Side-chain substitutions in a minibinder against a bacterial single-stranded DNA-binding protein

The surface covered by the binder, on a bacterial single-stranded DNA-binding protein, comprised a short helix, a neighboring strand with the glycine-rich loop that follows it, and part of the C-terminal tail. The binder was a 65-residue design with two helices. All structures and binding outcomes described here came from computational prediction, and none was measured.

Target sequence: MAGVNKVILVGRLGRDPEMTYTPSGMAVCKFSIATSKKRKDGNEVTAWHRCTAFGKSGEIIGQYMSKGRELYVEGEIQYGQYEKDGITRYTTDIIVNQFTFIGGRGGGQDSSSQDDSYQNYDSGQGNSNYQNTPQQGPPPQHQMPPDDDIPF

Starting binder sequence: SAQAVADDREMLRILHRQYMQIRAIMLRRLRDEGLSPEELRDYLDMLGRMYRDMQGIIRRLRAAQ

Folding the sequences together gives this model.
Amino acid sequence: MAGVNKVILVGRLGRDPEMTYTPSGMAVCKFSIATSKKRKDGNEVTAWHRCTAFGKSGEIIGQYMSKGRELYVEGEIQYGQYEKDGITRYTTDIIVNQFTFIGGRGGGQDSSSQDDSYQNYDSGQGNSNYQNTPQQGPPPQHQMPPDDDIPF
Amino acid sequence: SAQAVADDREMLRILHRQYMQIRAIMLRRLRDEGLSPEELRDYLDMLGRMYRDMQGIIRRLRAAQ
């Protein structure tokens, strides 16, 4: 066996994911996860980890993740390089193998410390004429989706 | 097409796993520590969106049978 190449990260996205697609139509989702560590002098250091997720995992991450949201990632380190303007540049990327949404956008800490954090969510203006689907399955009242049944 | 059905099944499988995991996290936090109104709304919005997206996939899969 050639050893182990495993990275585990839990952190927050620094910006919305960037979605692109290969010529064959496979999704490529790029994002960065921030992790922070307190140094012994009390200062905090943030590291930014470049992550790439492919395929349906990438599509789902790109669809549901946005700046500030937490994500758990398992993946592997991929080293690369490229030349631009005569300069060799080295890259370190994390290729995502598994992920788990954790929920919560920062626990509402910085945003909810002020009233604009409740921000009238565009009162559903958002973009959602969402309701292209009629009601089926759960009660339409909204709010709490029941725990019944995704058919499988 | 067969590829579109396979894609929808894979998407549904991944999304369902994420839905169940987020729901379990929310319920555990509600029970053990409580959630602020903002936190609860955020969970419910994400779960609701996931649920609607899964229903759309299920309808497509049924129509392809």

In the starting model, binder helix 1 laid M11, I14 and L15 against target I60 and its neighbors, while binder D7 formed a salt bridge with target K56. Farther along, binder Q18, Q21 and I22 followed the target strand from F99 to F101. Binder helix 2 covered target Y64 with R49 and M50, and its D42 paired with target R69. Each variant was compared with the template, meaning the best design at that point.

The D53H variant was predicted to come out ahead of the starting design. In helix 2, both aspartate and histidine hydrogen-bonded to target Y64, and the binder shifted its pose. A largely neutral ring may suit the edge of this hydrophobic patch better than a carboxylate, which is costly to shield from water, although the contacts alone did not explain the gain. D53H was carried forward.

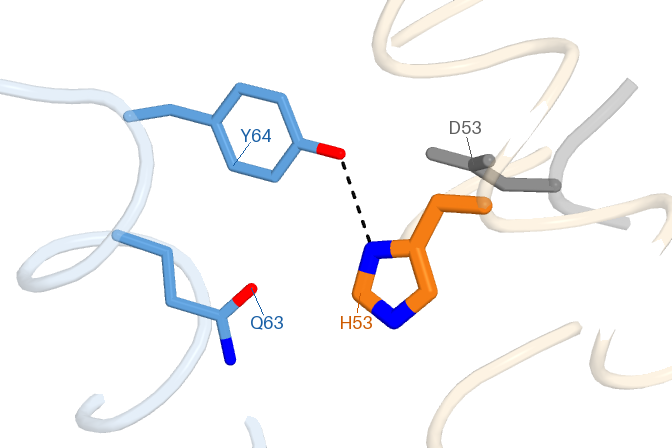
D53H near target Q63 and Y64, with the old side chain in gray, the new one in orange and target residues in blue. The close-ups each come from a single predicted structure, whose polar contacts are dashed; the text counts only contacts that most of the models share.

For L12Y, predicted affinity was similar to that of the template, which was kept. In helix 1, leucine had packed against I150 and F152 at the tip of the target's tail. Tyrosine retained only I150, while binder R9 took up F152 and binder R17 lost a hydrogen bond to the target F99 backbone. The larger ring appeared to redistribute contacts without net benefit.

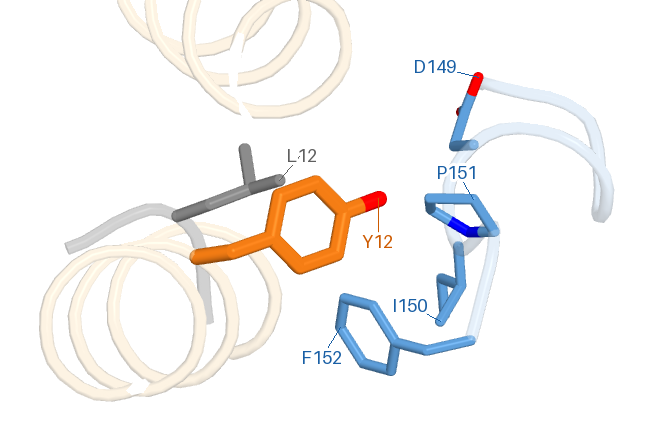
L12Y beside target D149, I150, P151 and F152.

With I22Q in place, modeled binding was stronger than for the template. Isoleucine in helix 1 had rested on target F101, whereas glutamine only grazed F101, I102 and G103. As the pose adjusted, binder M46 gained packing on target Y64, and the bond from binder R17 to the F99 backbone disappeared. The benefit may therefore have come from how the helices settled, since the glutamine itself made little contact. I22Q joined the template.

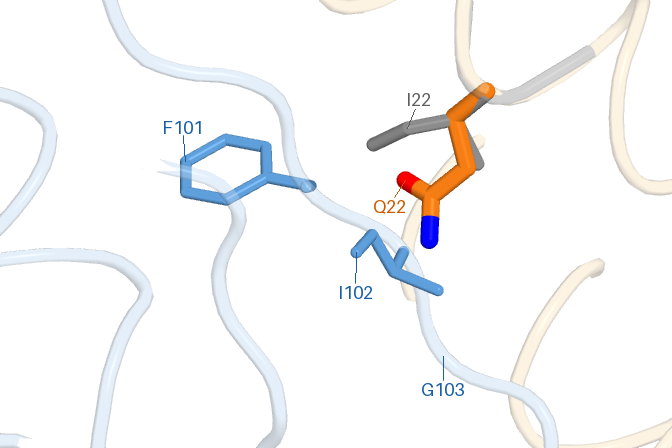
I22Q near target F101, I102 and G103, with the old binder superimposed on the new pose.

The prediction placed Y43F level with the template, and it was not adopted. Removing the hydroxyl from this helix 2 residue eliminated a hydrogen bond to the target I102 backbone, but the ring still lay on target G103 and G104. Glycines leave the backbone open to a flat side chain, and this packing seemed to matter more than the bond.

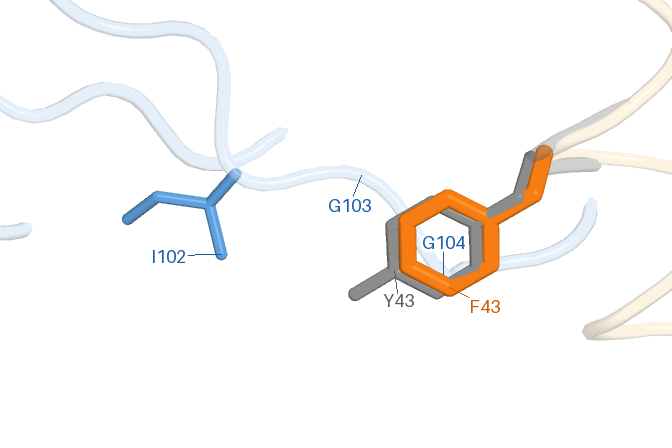
Y43F alongside target I102, G103 and G104.

Modeling suggested that the binder retained its affinity upon R41L. Arginine in helix 2 had only brushed target G107, and leucine found no lasting partner, although binder M11 gained packing on target K56. The positive charge evidently contributed little, and the template was unchanged.

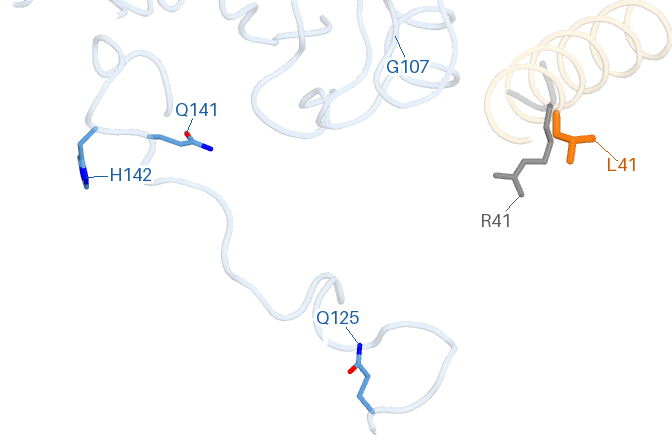
R41L with target G107, Q125, Q141 and H142.

In the L15A variant, the predicted interaction was greatly weakened. Leucine in helix 1 had packed against both I60 and Y64 of the target helix, and with alanine the binder could no longer be placed with confidence. A methyl group probably left a gap between these two hydrophobic side chains. L15 was retained.

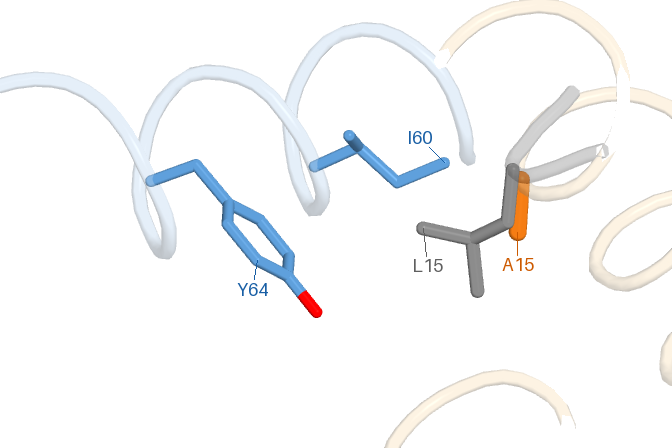
L15A at target I60 and Y64, with the variant superimposed on the template's pose.

L44M was expected to come out level with the template. Leucine in helix 2 had made marginal contact with target H142. Methionine packed on target P139 and P140, and binder L12 gained contact with target I150. These additions all involved the proline-rich tail, whose likely flexibility may have limited their value, and the substitution was set aside.

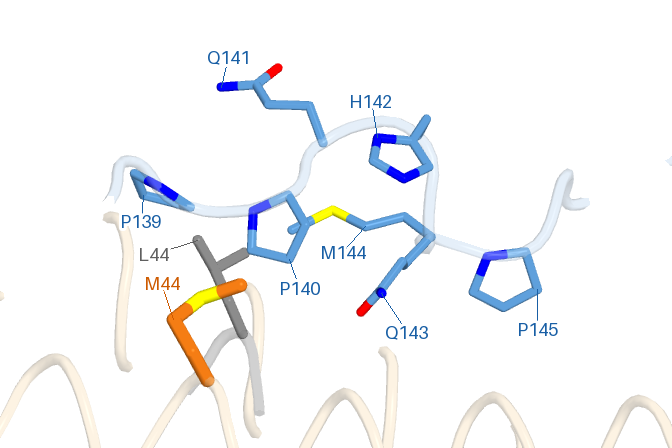
L44M beside the target segment from P139 to P145.

For the combination of L12F, I14K and M46Q, predicted affinity was far lower than for the template, which was kept. Binder L12 had packed on target F152, I14 on target K56, I60 and F99, and M46 on target Y64. The variant yielded no reliable pose. I14K put a positive charge into a hydrophobic site beside a target lysine, and M46Q made a helix 2 packing residue polar. Either could have been harmful, but the three effects were not separated.

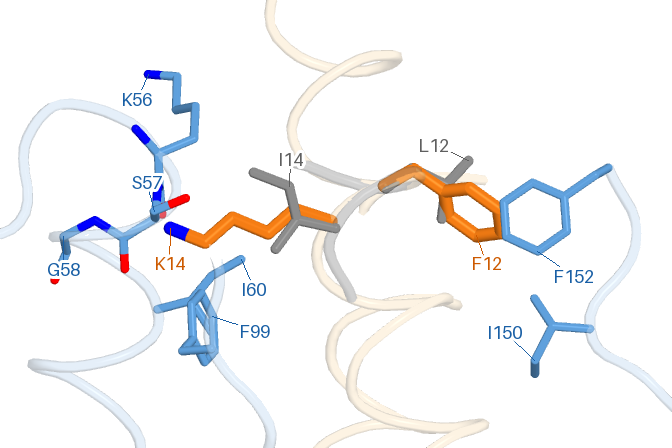
I14K and L12F near target K56, I60, F99, I150 and F152, with the variant superimposed on the template's pose.

With L27N in place, modeled binding was about the same as for the template. Neither side chain at this helix 1 position held a persistent contact with the target, which probably explains why a polar replacement was tolerated. It was not carried forward.

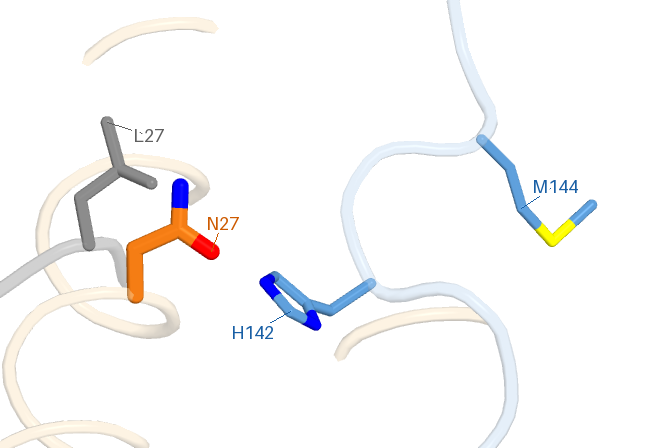
L27N with target H142 and M144.

The prediction put R41K on a par with the template, and arginine stayed. Lysine preserved the charge and exchanged a glancing contact with target G107 for one with target Q114. Together with R41L, this suggested that position 41 was peripheral to binding.

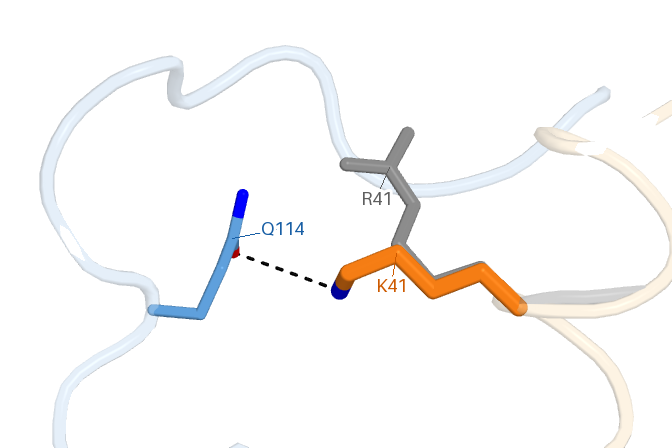
R41K near target Q114, with the old binder superimposed on the new pose.

Modeling indicated that affinity was maintained upon R52T. Neither the long, charged arginine nor the short threonine engaged the target consistently from this helix 2 position, so there was apparently little to lose or gain. The template remained as it was.

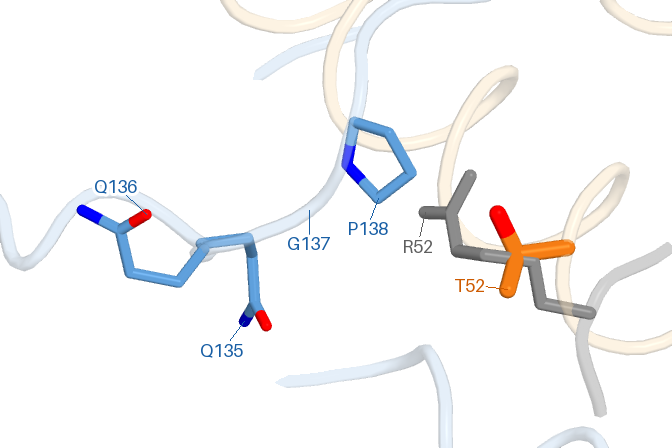
R52T with target Q135, Q136, G137 and P138.

In the variant combining H16Y, Q18A and E39Q, the predicted interaction was strengthened. In helix 1, Y16 lightly touched target P145 and P146, where histidine had lacked a steady partner. A18 gave up the glutamine's hydrogen bonds to the backbone of target F99 and F101 but still packed on both residues. In helix 2, Q39 lost the glutamate's contact with target G106. Meanwhile, binder R17 regained its bond to the F99 backbone, and binder I25 packed on target I102. A small residue at position 18 may have let the helix sit more snugly on the strand, but no substitution could be credited individually. All three entered the template.

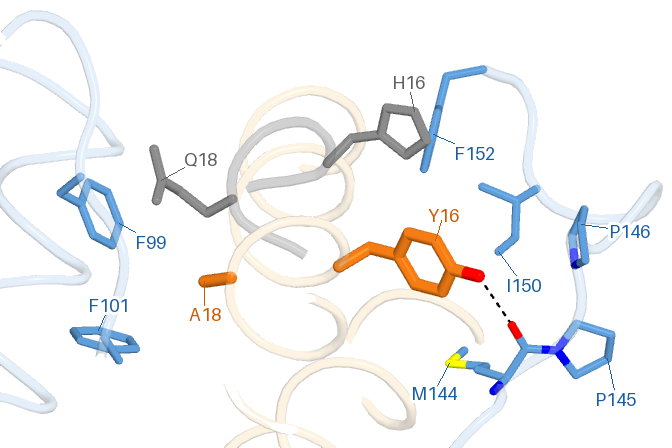
Q18A and H16Y near target F99, F101, M144, P145, P146, I150 and F152.

The reversion Q22I was predicted to fall behind the template. Glutamine now packed on target F101, and isoleucine contacted both F101 and I102, so the additional contact did not account for the result. Isoleucine had been the poorer choice in two backgrounds, perhaps because branching close to the backbone hindered the fit against the strand. Q22 was retained.

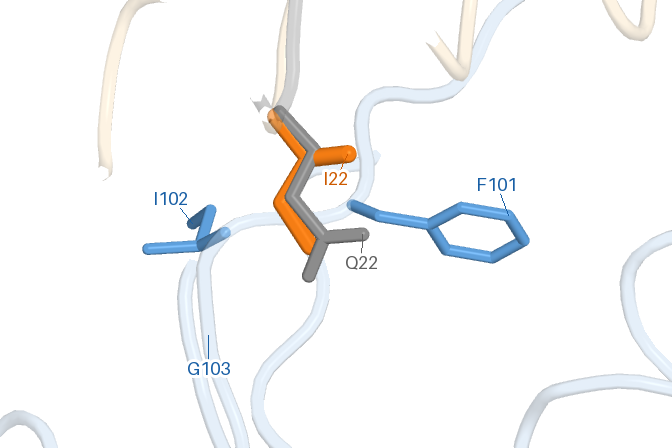
Q22I near target F101, I102 and G103, with the old binder superimposed on the new pose.

For I25Q, computed affinity was similar to that of the template, and isoleucine was kept. This helix 1 position traded packing on target I102 for hydrogen bonds to the backbone of target F101 and G103, and binder D42 gained contact with target G104. However, binder R17 and Y43 lost their bonds to the target backbone, and Q22 lost its packing on F101. The gains and losses appeared to cancel.

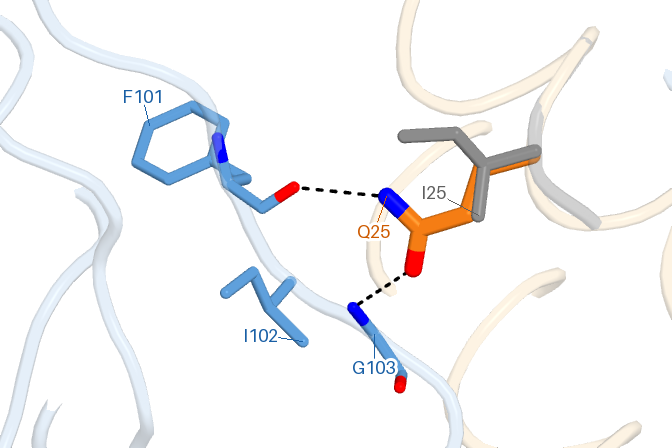
I25Q near target F101, I102 and G103, with the old binder superimposed on the new pose.

With I58R in place, modeled binding was much weaker than for the template. Isoleucine, late in helix 2, had packed against target I150, and the arginine variant had no dependable binding pose. A long, charged side chain may have disrupted this hydrophobic contact or the packing between the binder's own helices. I58 was retained.

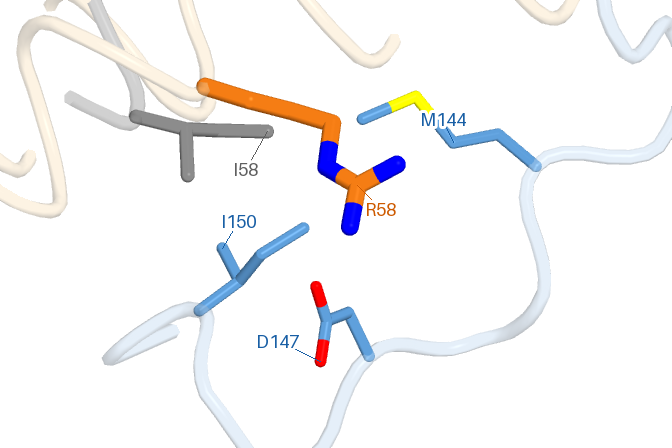
I58R with target M144, D147 and I150, with the variant superimposed on the template's pose.

The prediction ranked Y16F alongside the template, which was left unchanged. Without the hydroxyl, the faint contact with target P145 and P146 disappeared. That contact was therefore unlikely to explain the earlier gain from H16Y, Q18A and E39Q.

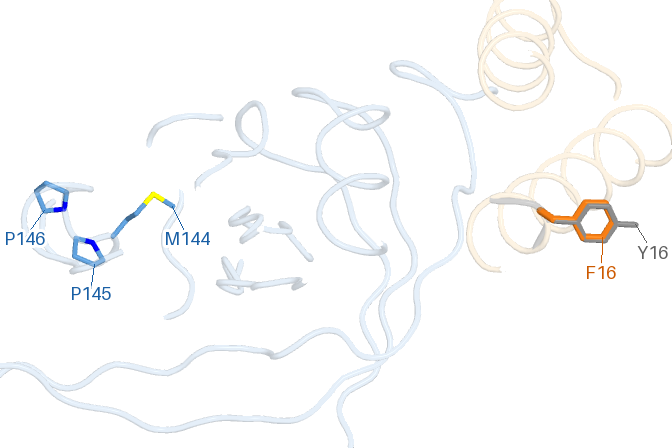
Y16F beside target M144, P145 and P146.

Modeling suggested a large loss of affinity upon I14M, R29V and H53M together, and none was adopted. Binder I14 had packed on target K56, I60 and F99, R29 in helix 1 had skimmed target E70, I102 and G103, and H53 had hydrogen-bonded to target Y64. No trustworthy pose was obtained. Methionine could not replace the histidine's bond and may have fitted the I14 site poorly. Both variants that altered I14 fared badly, but each carried other substitutions, so its role remained uncertain.

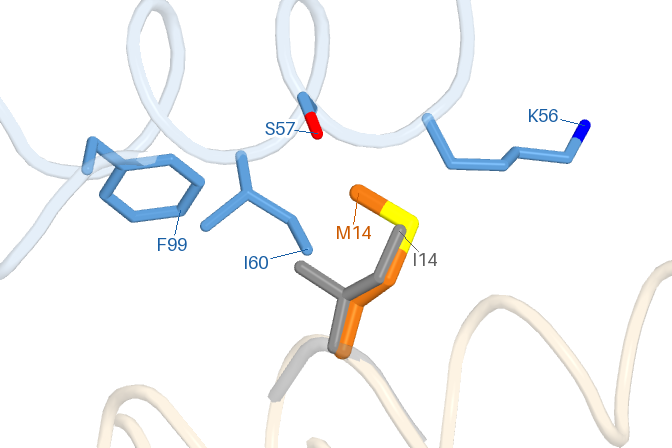
I14M near target K56, S57, I60 and F99, with the variant superimposed on the template's pose.

In the Q22F variant, the predicted interaction was preserved. Phenylalanine extended the packing from target F101 to I102 and G103, while binder R17 lost its bond to the F99 backbone. Position 22 thus did not require a polar residue. Phenylalanine, like glutamine, is unbranched at the beta carbon, consistent with a shape-based explanation for the poorer result with isoleucine. Q22 stayed in the template.

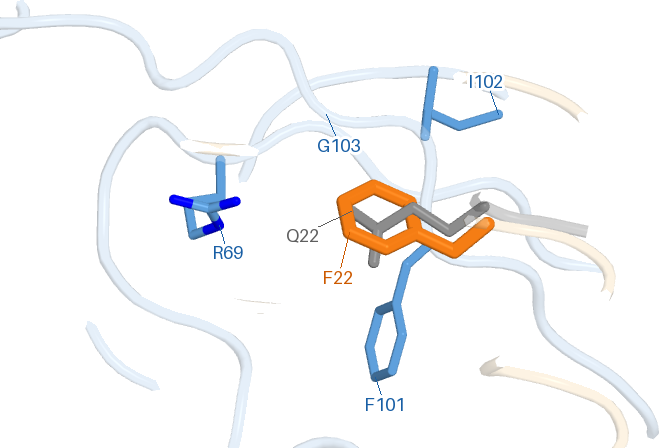
Q22F with target R69, F101, I102 and G103.

R17W was expected to come out behind the template, and arginine was kept. From helix 1, arginine had hydrogen-bonded to target Q98 and the F99 backbone, whereas tryptophan packed on M144 and P145 of the target's tail. Tail packing apparently could not replace polar anchoring to the strand. Other variants had lost the F99 bond without a net penalty, so the loss of Q98 or the bulk of the ring may also have mattered.

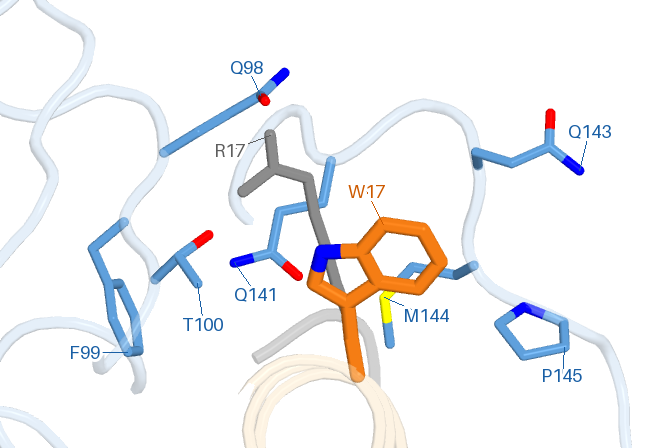
R17W with target Q98, F99, T100, Q141, Q143, M144 and P145.

The best design overall carried H16Y, Q18A, I22Q, E39Q and D53H. It was predicted to bind far better than the starting design, and its interface was modeled with confidence.

Final binder sequence: SAQAVADDREMLRILYRAYMQQRAIMLRRLRDEGLSPEQLRDYLDMLGRMYRHMQGIIRRLRAAQ

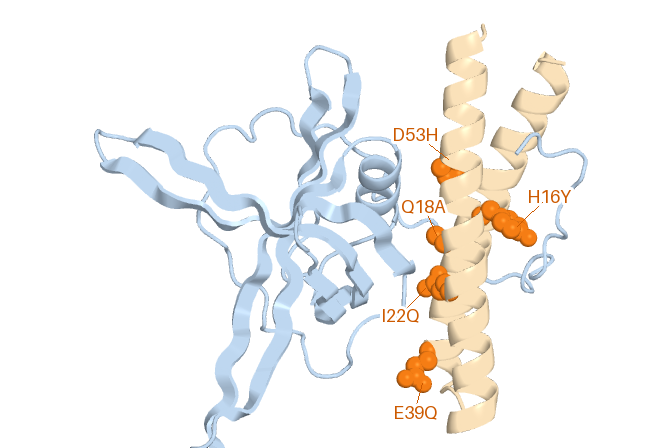
The final complex, with the target in pale blue, the binder in pale orange and side chains that differ from the start as orange spheres.

Taken together, the predictions favored a binder that covered the hydrophobic patch of target I60, Y64, F99 and F101. The clearest requirements were a leucine-sized hydrophobic side chain at binder position 15, against I60 and Y64, and isoleucine over arginine at position 58, near target I150. Binder M11, I14, M46 and M50 completed the patch's cover, and the D7 and D42 salt bridges to target K56 and R69 flanked it, although none of these was tested alone.

At the edges, the predictions favored histidine over aspartate at binder position 53, arginine at 17 to reach the target strand, and glutamine or phenylalanine at 22. Alanine at 18 was favored as part of a group of substitutions. Positions 12, 16, 25, 27, 41, 43, 44 and 52 tolerated the single replacements tried. The models argued against shrinking or charging the hydrophobic anchors, placing isoleucine at 22, and giving up hydrogen bonds to the strand for packing on the tail.